Engineer: The target is a LysR family transcriptional regulator from Aggregatibacter, possibly just one domain: MSRMKNRFETLKIFCSLAETLQFKETANRLAVSPPVVTRTIAELEDYLGEPLFQRNTRQVRLTDFGEQFLPEAQALLAANAYLFLENNAKKMT

The starting nanobody, numbered sequentially, is: QVQLVESGGGLVQVGGSLRLSCVVSGSIFLFAWTGWYRQAPGKRREMVADIKRRGKTNYAGSVKGRFTISRDNAKKTSYLQMNNVKPEDTGVYYCRLDLGFEYWGQGTQVTVSS

Modelled complex:
């Protein structure tokens, strides 16, 4: 009975990596180490039971499953990030 | 907006069978755990069964061998097949969806009569 640990951070890391397709850039944007990004994605993939990214020697790409999950991850963050980040969006716009 | 709609509840005789369905609006279903919970009057809501995206199931001891949970990903539907029902199975049955965040249906009444 596994649970998604740190569900907001996990989804943020996933969505950022889906955008950058670079582990190092994602880590930099989110002020975490690259091993944190790697471990977080691996744990999310284990939770979902499918790989989200293909990692060949030259590039990182979303799998078909990862492409299907991305809009759901974005929707979950949008629907729930208000509770977590409630005043930051108002200040930036 | 995620909506969960339960159906199939009603009156059933002791020893009988009933099949509950939960239809989920949206593709979130494809990534989530789904399950069934029940609540009898004056009692806490309790887990009945859940099923992971890949089909691994878990059952409460009181229903093991009598109830079967399944899911149809194409129809975005979770099923609870209730066989050999007992008076203790009476209650409101709620569908649950879990993807780090939880969603609940409104519930469907199951009443087991003798």
């Amino acid at each position: 009975m596994s649970r998604m640990k740190n569900r907001f951070e996990t989804l943020k890391i996933f969505c950022s990596l889906a955008e950058t397709l670079q582990f190092k850039e994602t880590a930099n944007r989110l002020a975490v180490s690259p091993p944190v990004v790697t471990r977080t994605i691996a744990e999310l993939e284990d939770y979902l039971g499918e790989p989200l990214f293909q990692r060949n020697t030259r590039q990182v790409r979303l799998t078909d499953f990862g492409e299907q999950f991305l809009p759901e991850a974005q929707a979950l963050l949008a629907a729930n990030a208000y509770l977590f980040l409630e005043n930051n969006a108002k200040k930036m716009t | 907006q995620v909506q969960l709609v339960e159906s199939g509840g009603g009156l059933v005789q002791v020893g009988g069978s009933l099949r509950l369905s939960c239809v989920v609006s949206g593709s979130i279903f494809l990534f989530a755990w789904t399950g069934w919970y029940r609540q009898a009057p004056g009692k806490r809501r309790e887990m009945v069964a859940d099923i992971k995206r890949r089909g691994k199931t878990n059952y409460a001891g009181s229903v093991k061998g009598r109830f079967t949970i399944s899911r149809d990903n194409a129809k975005k539907t979770s099923y609870l097949q209730m066989n050999n029902v007992k008076p203790e199975d009476t209650g409101v049955y709620y569908c649950r969806l879990d993807l780090g965040f939880e969603y609940w249906g409104q519930g469907t009444q199951v009443t087991v009569s003798s």

Analyst: All structures and binding changes here are computed, not measured in the lab.

Engineer: After G to Y at position 100 and F to R at 101, does the binder bind more or less avidly?

Analyst: Less avidly, the prediction says. In the binder's CDR3, Y100 reaches the target's L11 and L44, but R101 abandons the phenylalanine's contacts with target F8, L76 and N80. Charge probably suits that largely greasy patch poorly.

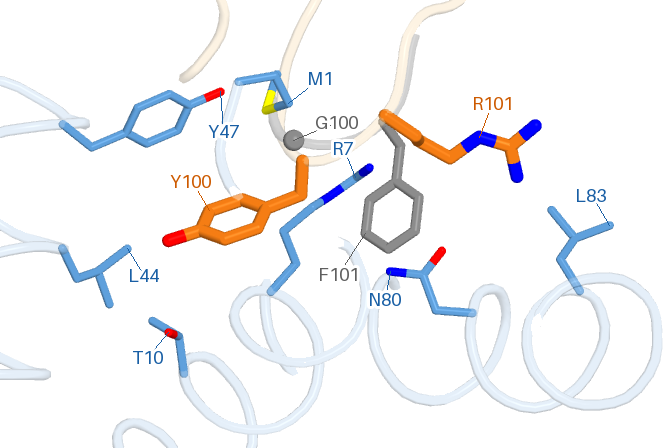
Positions 100 (G to Y) and 101 (F to R) near target R7, L44 and N80, with old side chains gray, new ones orange and target residues blue. Here and below, any dashes link polar atoms that lie close in one sampled model; the text goes by what most predictions agree on, which may be fewer bonds.

Engineer: Explain what F to L at position 31 and Y to R at 103 do.

Analyst: They severely impair predicted binding, leaving no reliable pose. The binder's F31, in CDR1, lay against target F65, Q68, F69 and E72, and its Y103 against target L76. Either ring could be missed.

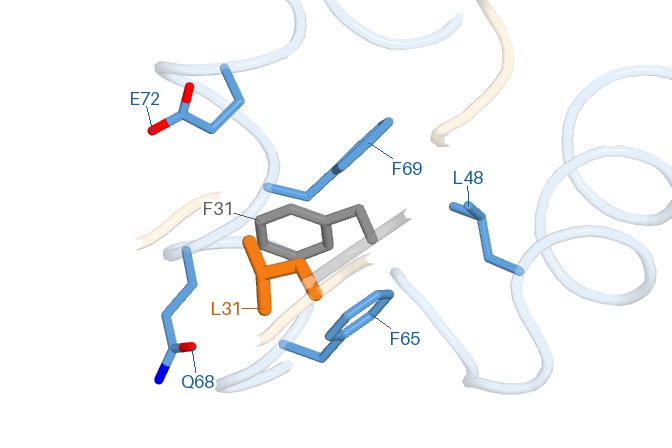
F to L at position 31, near target F65 and F69.

Engineer: Is S to K at position 27, F to R at 31 and D to T at 98 a downgrade?

Analyst: Yes, a steep predicted downgrade, with placement uncertain. The binder gives up both F31's ring and the serine that hydrogen-bonded to target E72.

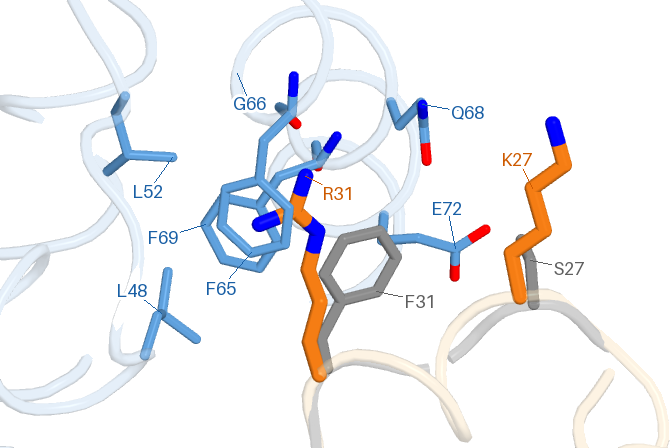
Positions 31 (F to R) and 27 (S to K), overlaid on the earlier pose near target F69 and E72.

Engineer: Could I to R at position 28, R to V at 54 and D to Q at 98 tighten the hold?

Analyst: No, the modelled hold is looser. Binder R28 gains a salt bridge to target E72, and Q98 hydrogen-bonds to target Y47. However, binder V54 loses arginine's bond to the target's G49 backbone, and F101 leaves target R7. Those losses may outweigh the gains.

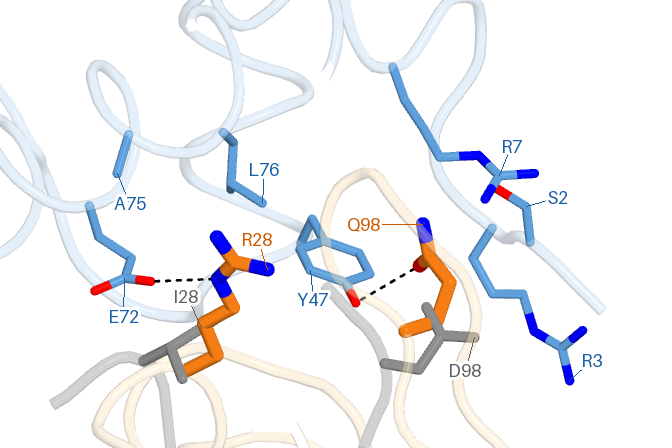
Positions 98 (D to Q) and 28 (I to R), near target Y47 and E72.

Engineer: How avid is binding with F to W at position 31 and R to Y at 53?

Analyst: Far less avid in the prediction, with no trustworthy pose. The binder's R53, in CDR2, formed a salt bridge with target E50, which tyrosine cannot replace. Tryptophan may also be too bulky at 31.

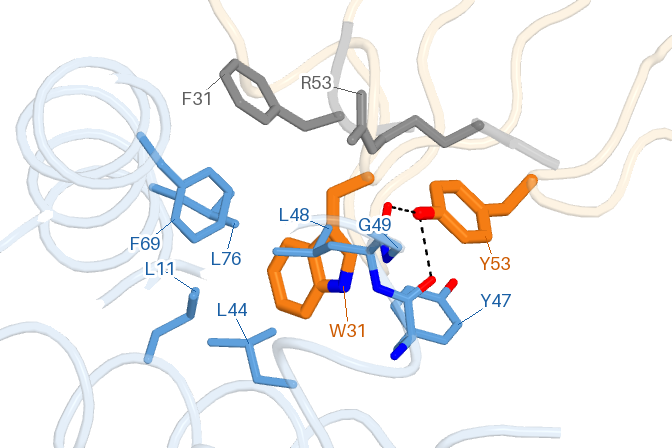
Positions 31 (F to W) and 53 (R to Y), with target L48 and F69.

Engineer: What do I to M at position 28 and G to L at 100 do?

Analyst: They enhance predicted binding, and both enter the running best. Binder L100 keeps glycine's backbone bonds to target R7 and Y47 while nestling against M4, L11 and L44 there. Binder M28 settles onto target L76, which isoleucine only grazed. Added hydrophobic burial probably helps, though neither mutation is isolated.

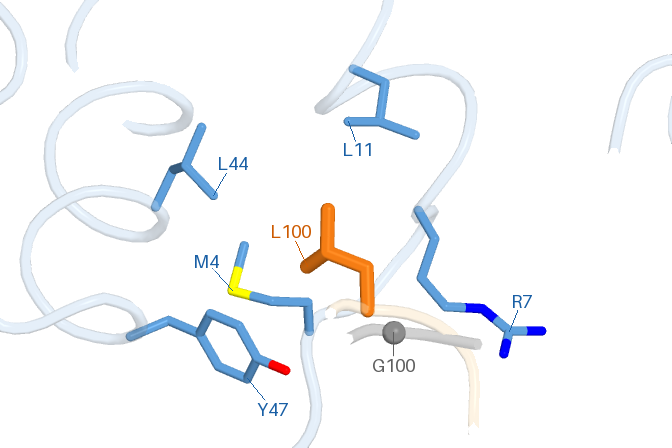
G to L at position 100, among target L11, L44 and Y47.

Engineer: Is W to F at position 33, D to F at 98 and F to M at 101 a step down?

Analyst: Yes, a large one, as modelled. Both new binder rings touch target Y47, but the hydrogen bond from D98's side chain disappears. Binder M101 meets target M4 instead of R7, F8, L11 and N80, plausibly the greater cost.

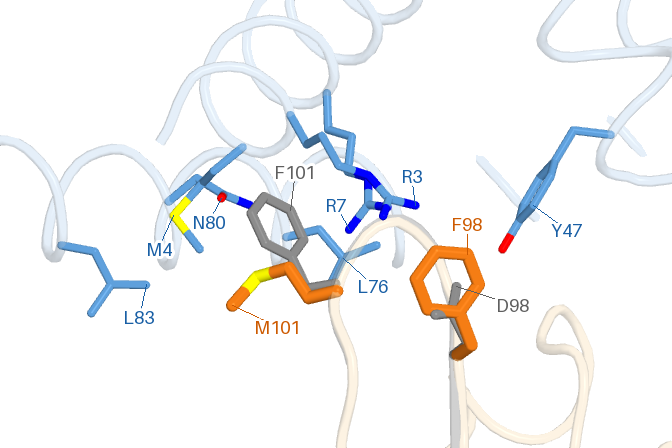
Positions 101 (F to M) and 98 (D to F), near target M4, R7 and Y47.

Engineer: Might F to S at position 31 and K to I at 56 grip harder?

Analyst: No, the predicted grip is much looser and the pose unresolved. Binder K56 had no stable contact, so suspicion falls on small, polar serine replacing the ring against target F65 and F69.

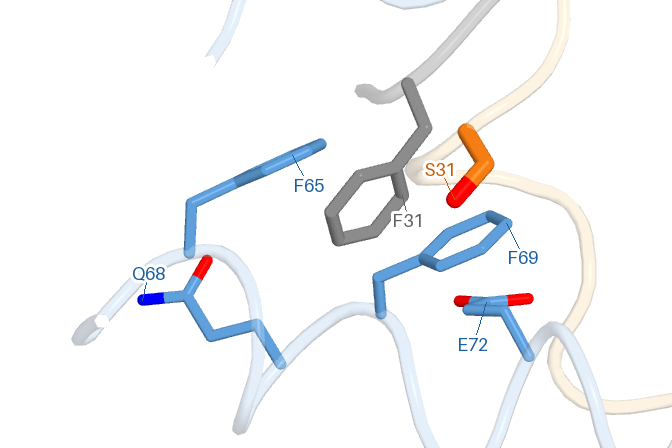
F to S at position 31, beside target F65 and F69.

Engineer: After S to Y at position 27, F to D at 31 and L to R at 100, is binding more avid?

Analyst: Much less avid, the model suggests, without a dependable pose. Charges replace the binder's F31 and L100, which both covered hydrophobic target surface, and burying charge is generally costly.

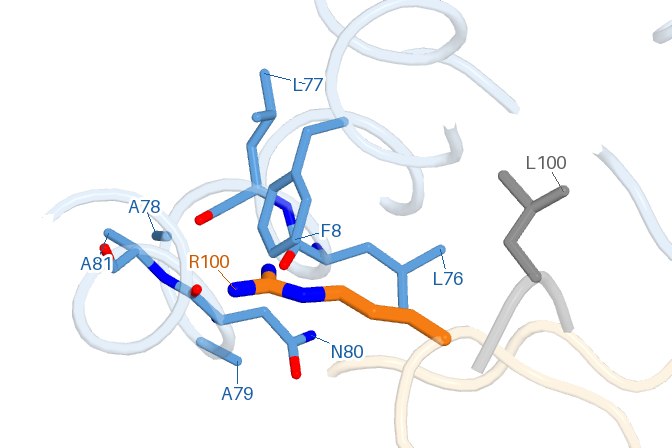
L to R at position 100, overlaid on the earlier pose, with target F8, L76 and N80.

Engineer: Explain the effect of R to M at position 53 and E to N at 102.

Analyst: Predicted binding suffers badly. Binder M53 still touches target F65 but loses the salt bridge to E50. Position 102 makes no lasting contact either way, so the missing charge pair is the likelier cause.

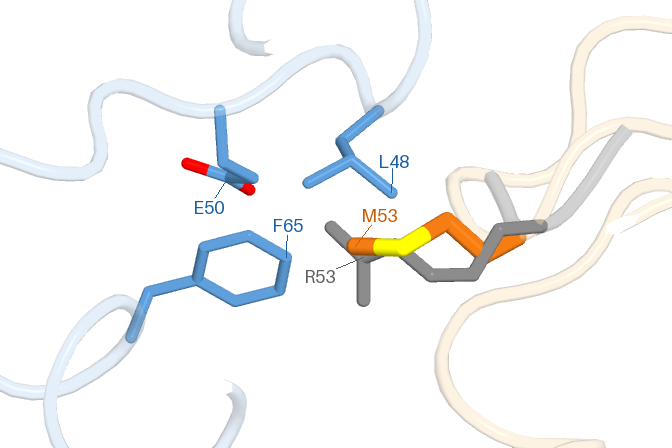
R to M at position 53, near target E50 and F65.

Engineer: Should M to S at position 28, R to T at 54 and F to G at 101 count as a downgrade?

Analyst: Yes, a predicted downgrade. Binder S28 trades contact with target L76 for a hydrogen bond to E72, and T54 loses the bond to target G49. Glycine at 101 vacates the target's F8 and L11 patch, probably leaving it uncovered.

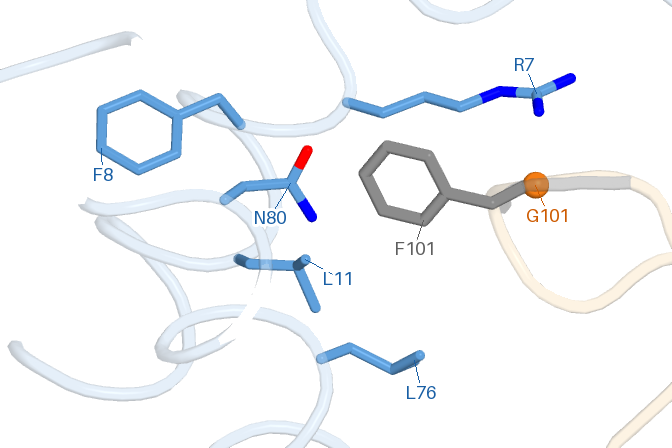
F to G at position 101, near target F8, L11 and N80.

Engineer: Could S to R at position 27 and R to Y at 53 give a tighter hold?

Analyst: No, a far looser one is expected, and no convincing pose emerges. The binder residues that bonded to target E72 and E50 are both replaced. A new arginine elsewhere apparently cannot compensate for R53.

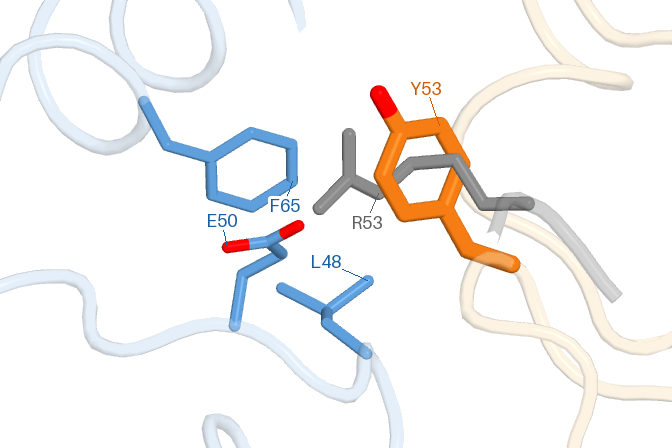
R to Y at position 53, near target E50 and F65.

Engineer: With F to I at position 31, R to K at 96 and F to Y at 101, does avidity rise or fall?

Analyst: It falls sharply in the prediction. Binder I31 keeps phenylalanine's neighbours, perhaps fitting them less well, and K96 stays out of contact. Binder Y101 hydrogen-bonds to target N80 but leaves F8 and L11, while binder L99 slips off target L76.

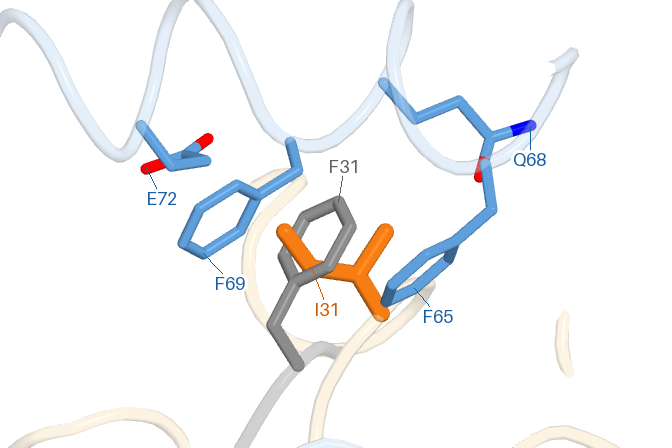
F to I at position 31, against target F65, Q68, F69 and E72.

Engineer: What follows from S to G at position 27 and Y to N at 103?

Analyst: They impair predicted binding. Without serine's hydroxyl, the binder loses its hydrogen bond to target E72. Its N103 also lacks tyrosine's light contact with target L76 and N80.

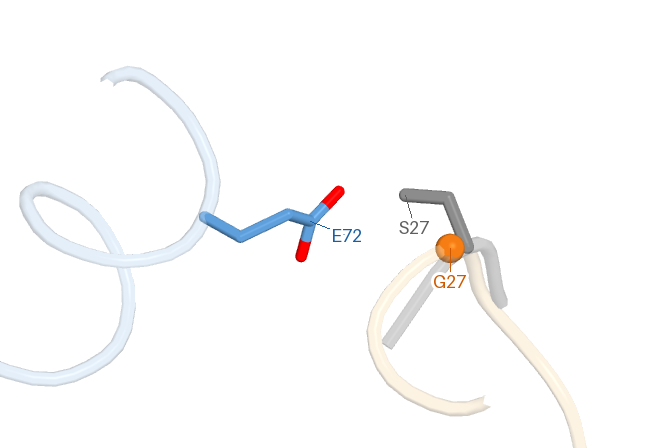
S to G at position 27, beside target E72.

Engineer: Does S to G at position 27, M to A at 28 and R to Y at 54 fall below the running best?

Analyst: Yes, it is modelled as a downgrade. Binder Y54 keeps the bond to target G49 and adds one to E50. But CDR1 loses serine's bond to target E72 and methionine's contact with L76, which A28's new backbone bond to E72 seemingly cannot offset.

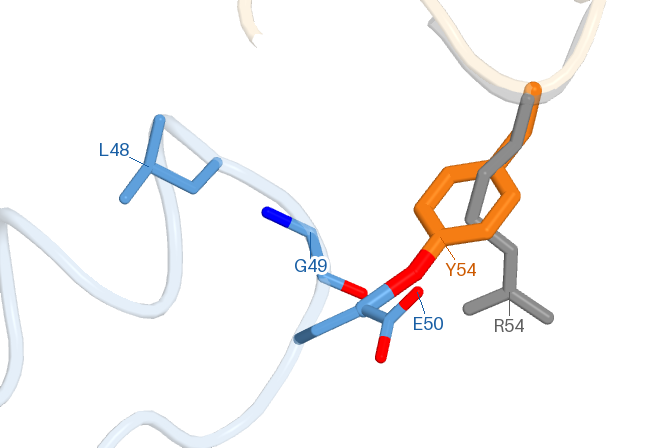
R to Y at position 54, near target G49 and E50.

Engineer: Could L to Y at positions 99 and 100, with F to W at 101, strengthen the hold?

Analyst: No, the computed hold is far weaker and the placement doubtful. Binder L99 rested on target F69 and L76, with L100 and F101 meeting target L11. Enlarging all three may overcrowd the site.

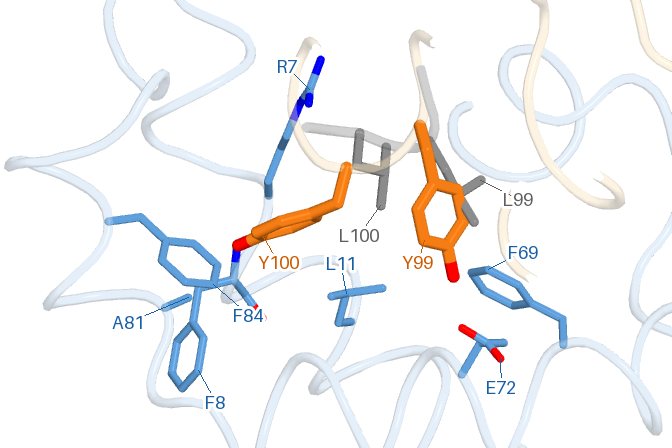
L to Y at positions 99 and 100, with target L11 and F69.

Engineer: After L to R at position 30, W to Q at 33 and D to L at 98, is binding more or less avid?

Analyst: More avid, the prediction indicates, and all three join the running best. Binder R30 hydrogen-bonds to target Q68, where leucine made no steady contact. Yet Q33 and L98 surrender most of their predecessors' contact with target Y47, so contacts only partly explain the gain.

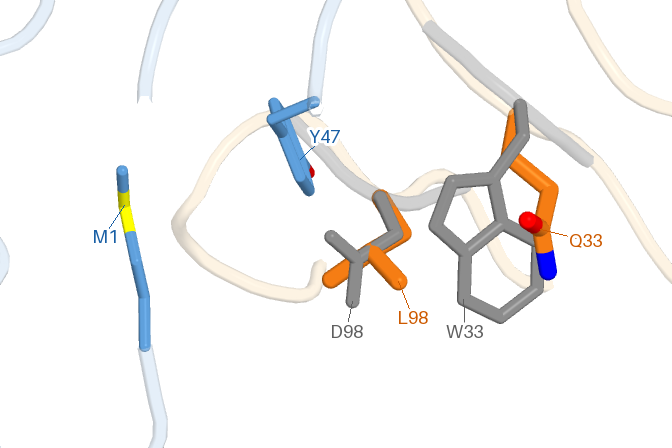
Positions 98 (D to L) and 33 (W to Q), with target M1 and Y47.

Engineer: Explain what R to K at position 53, F to S at 101 and Y to F at 103 do.

Analyst: They greatly impair predicted binding, and no credible pose remains. The binder loses F101's ring and the Y103 hydroxyl, in a residue that now bonds to target N80. Lysine keeps the charge but may not reach target E50 as arginine did.

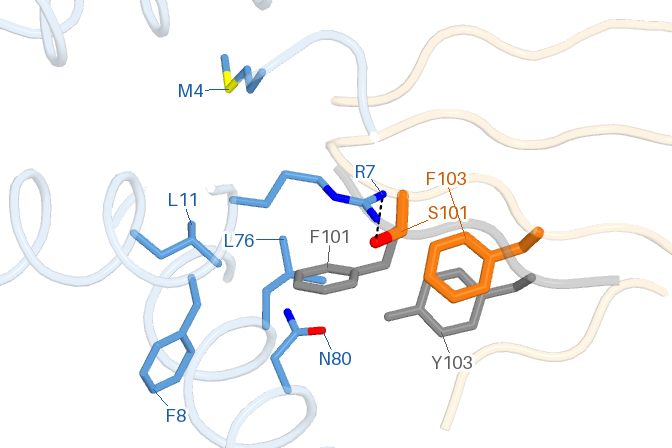
Positions 101 (F to S) and 103 (Y to F), near target F8 and N80.

Engineer: Is M to F at position 28, R to H at 30 and Y to N at 103 a downgrade?

Analyst: Yes, a large predicted one. Binder F28 touches target E72 and L76, but H30 and N103 lose the hydrogen bonds to target Q68 and N80, probably through shorter reach. Binder R54's bond to target G49 also goes.

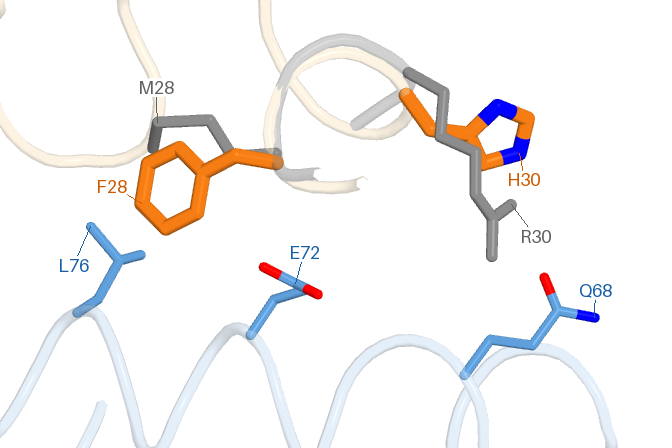
Positions 28 (M to F) and 30 (R to H), near target Q68, E72 and L76.

Engineer: Which candidate is best overall?

Analyst: The one adding M28, R30, Q33, L98 and L100 to the starting binder. It is predicted to bind better than the start, with a moderately confident interface: QVQLVESGGGLVQVGGSLRLSCVVSGSMFRFAQTGWYRQAPGKRREMVADIKRRGKTNYAGSVKGRFTISRDNAKKTSYLQMNNVKPEDTGVYYCRLLLLFEYWGQGTQVTVSS

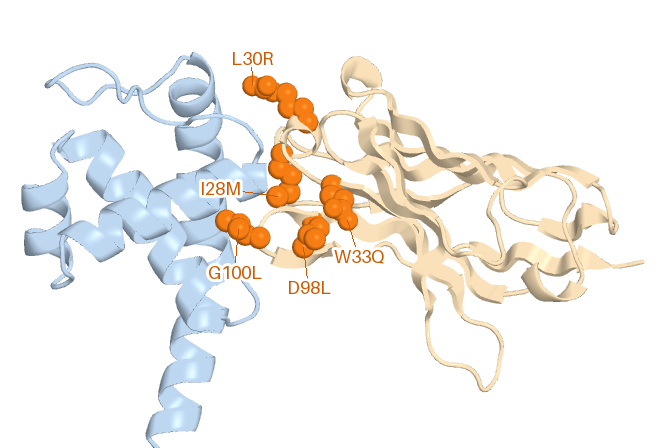
The final complex, target pale blue and binder pale orange, with changed side chains as orange spheres.

Engineer: What does this target want from a binder?

Analyst: The predictions favor a hydrophobic core: binder F31 against target F65 and F69, L99 against F69 and L76, L100 against L11, L44 and Y47, and F101 against F8 and L11, with M28 covering L76.

Around it, they favor binder R53 and R54 pairing with target E50, and hydrogen bonds from binder S27, R30 and Y103 to target E72, Q68 and N80 respectively.

Mutations always came in groups, so individual roles are inferred. Still, every candidate replacing F31, R53 or F101 fares worse. The predictions argue against charging or crowding the core, and against trading its contacts for extra polar bonds at the rim.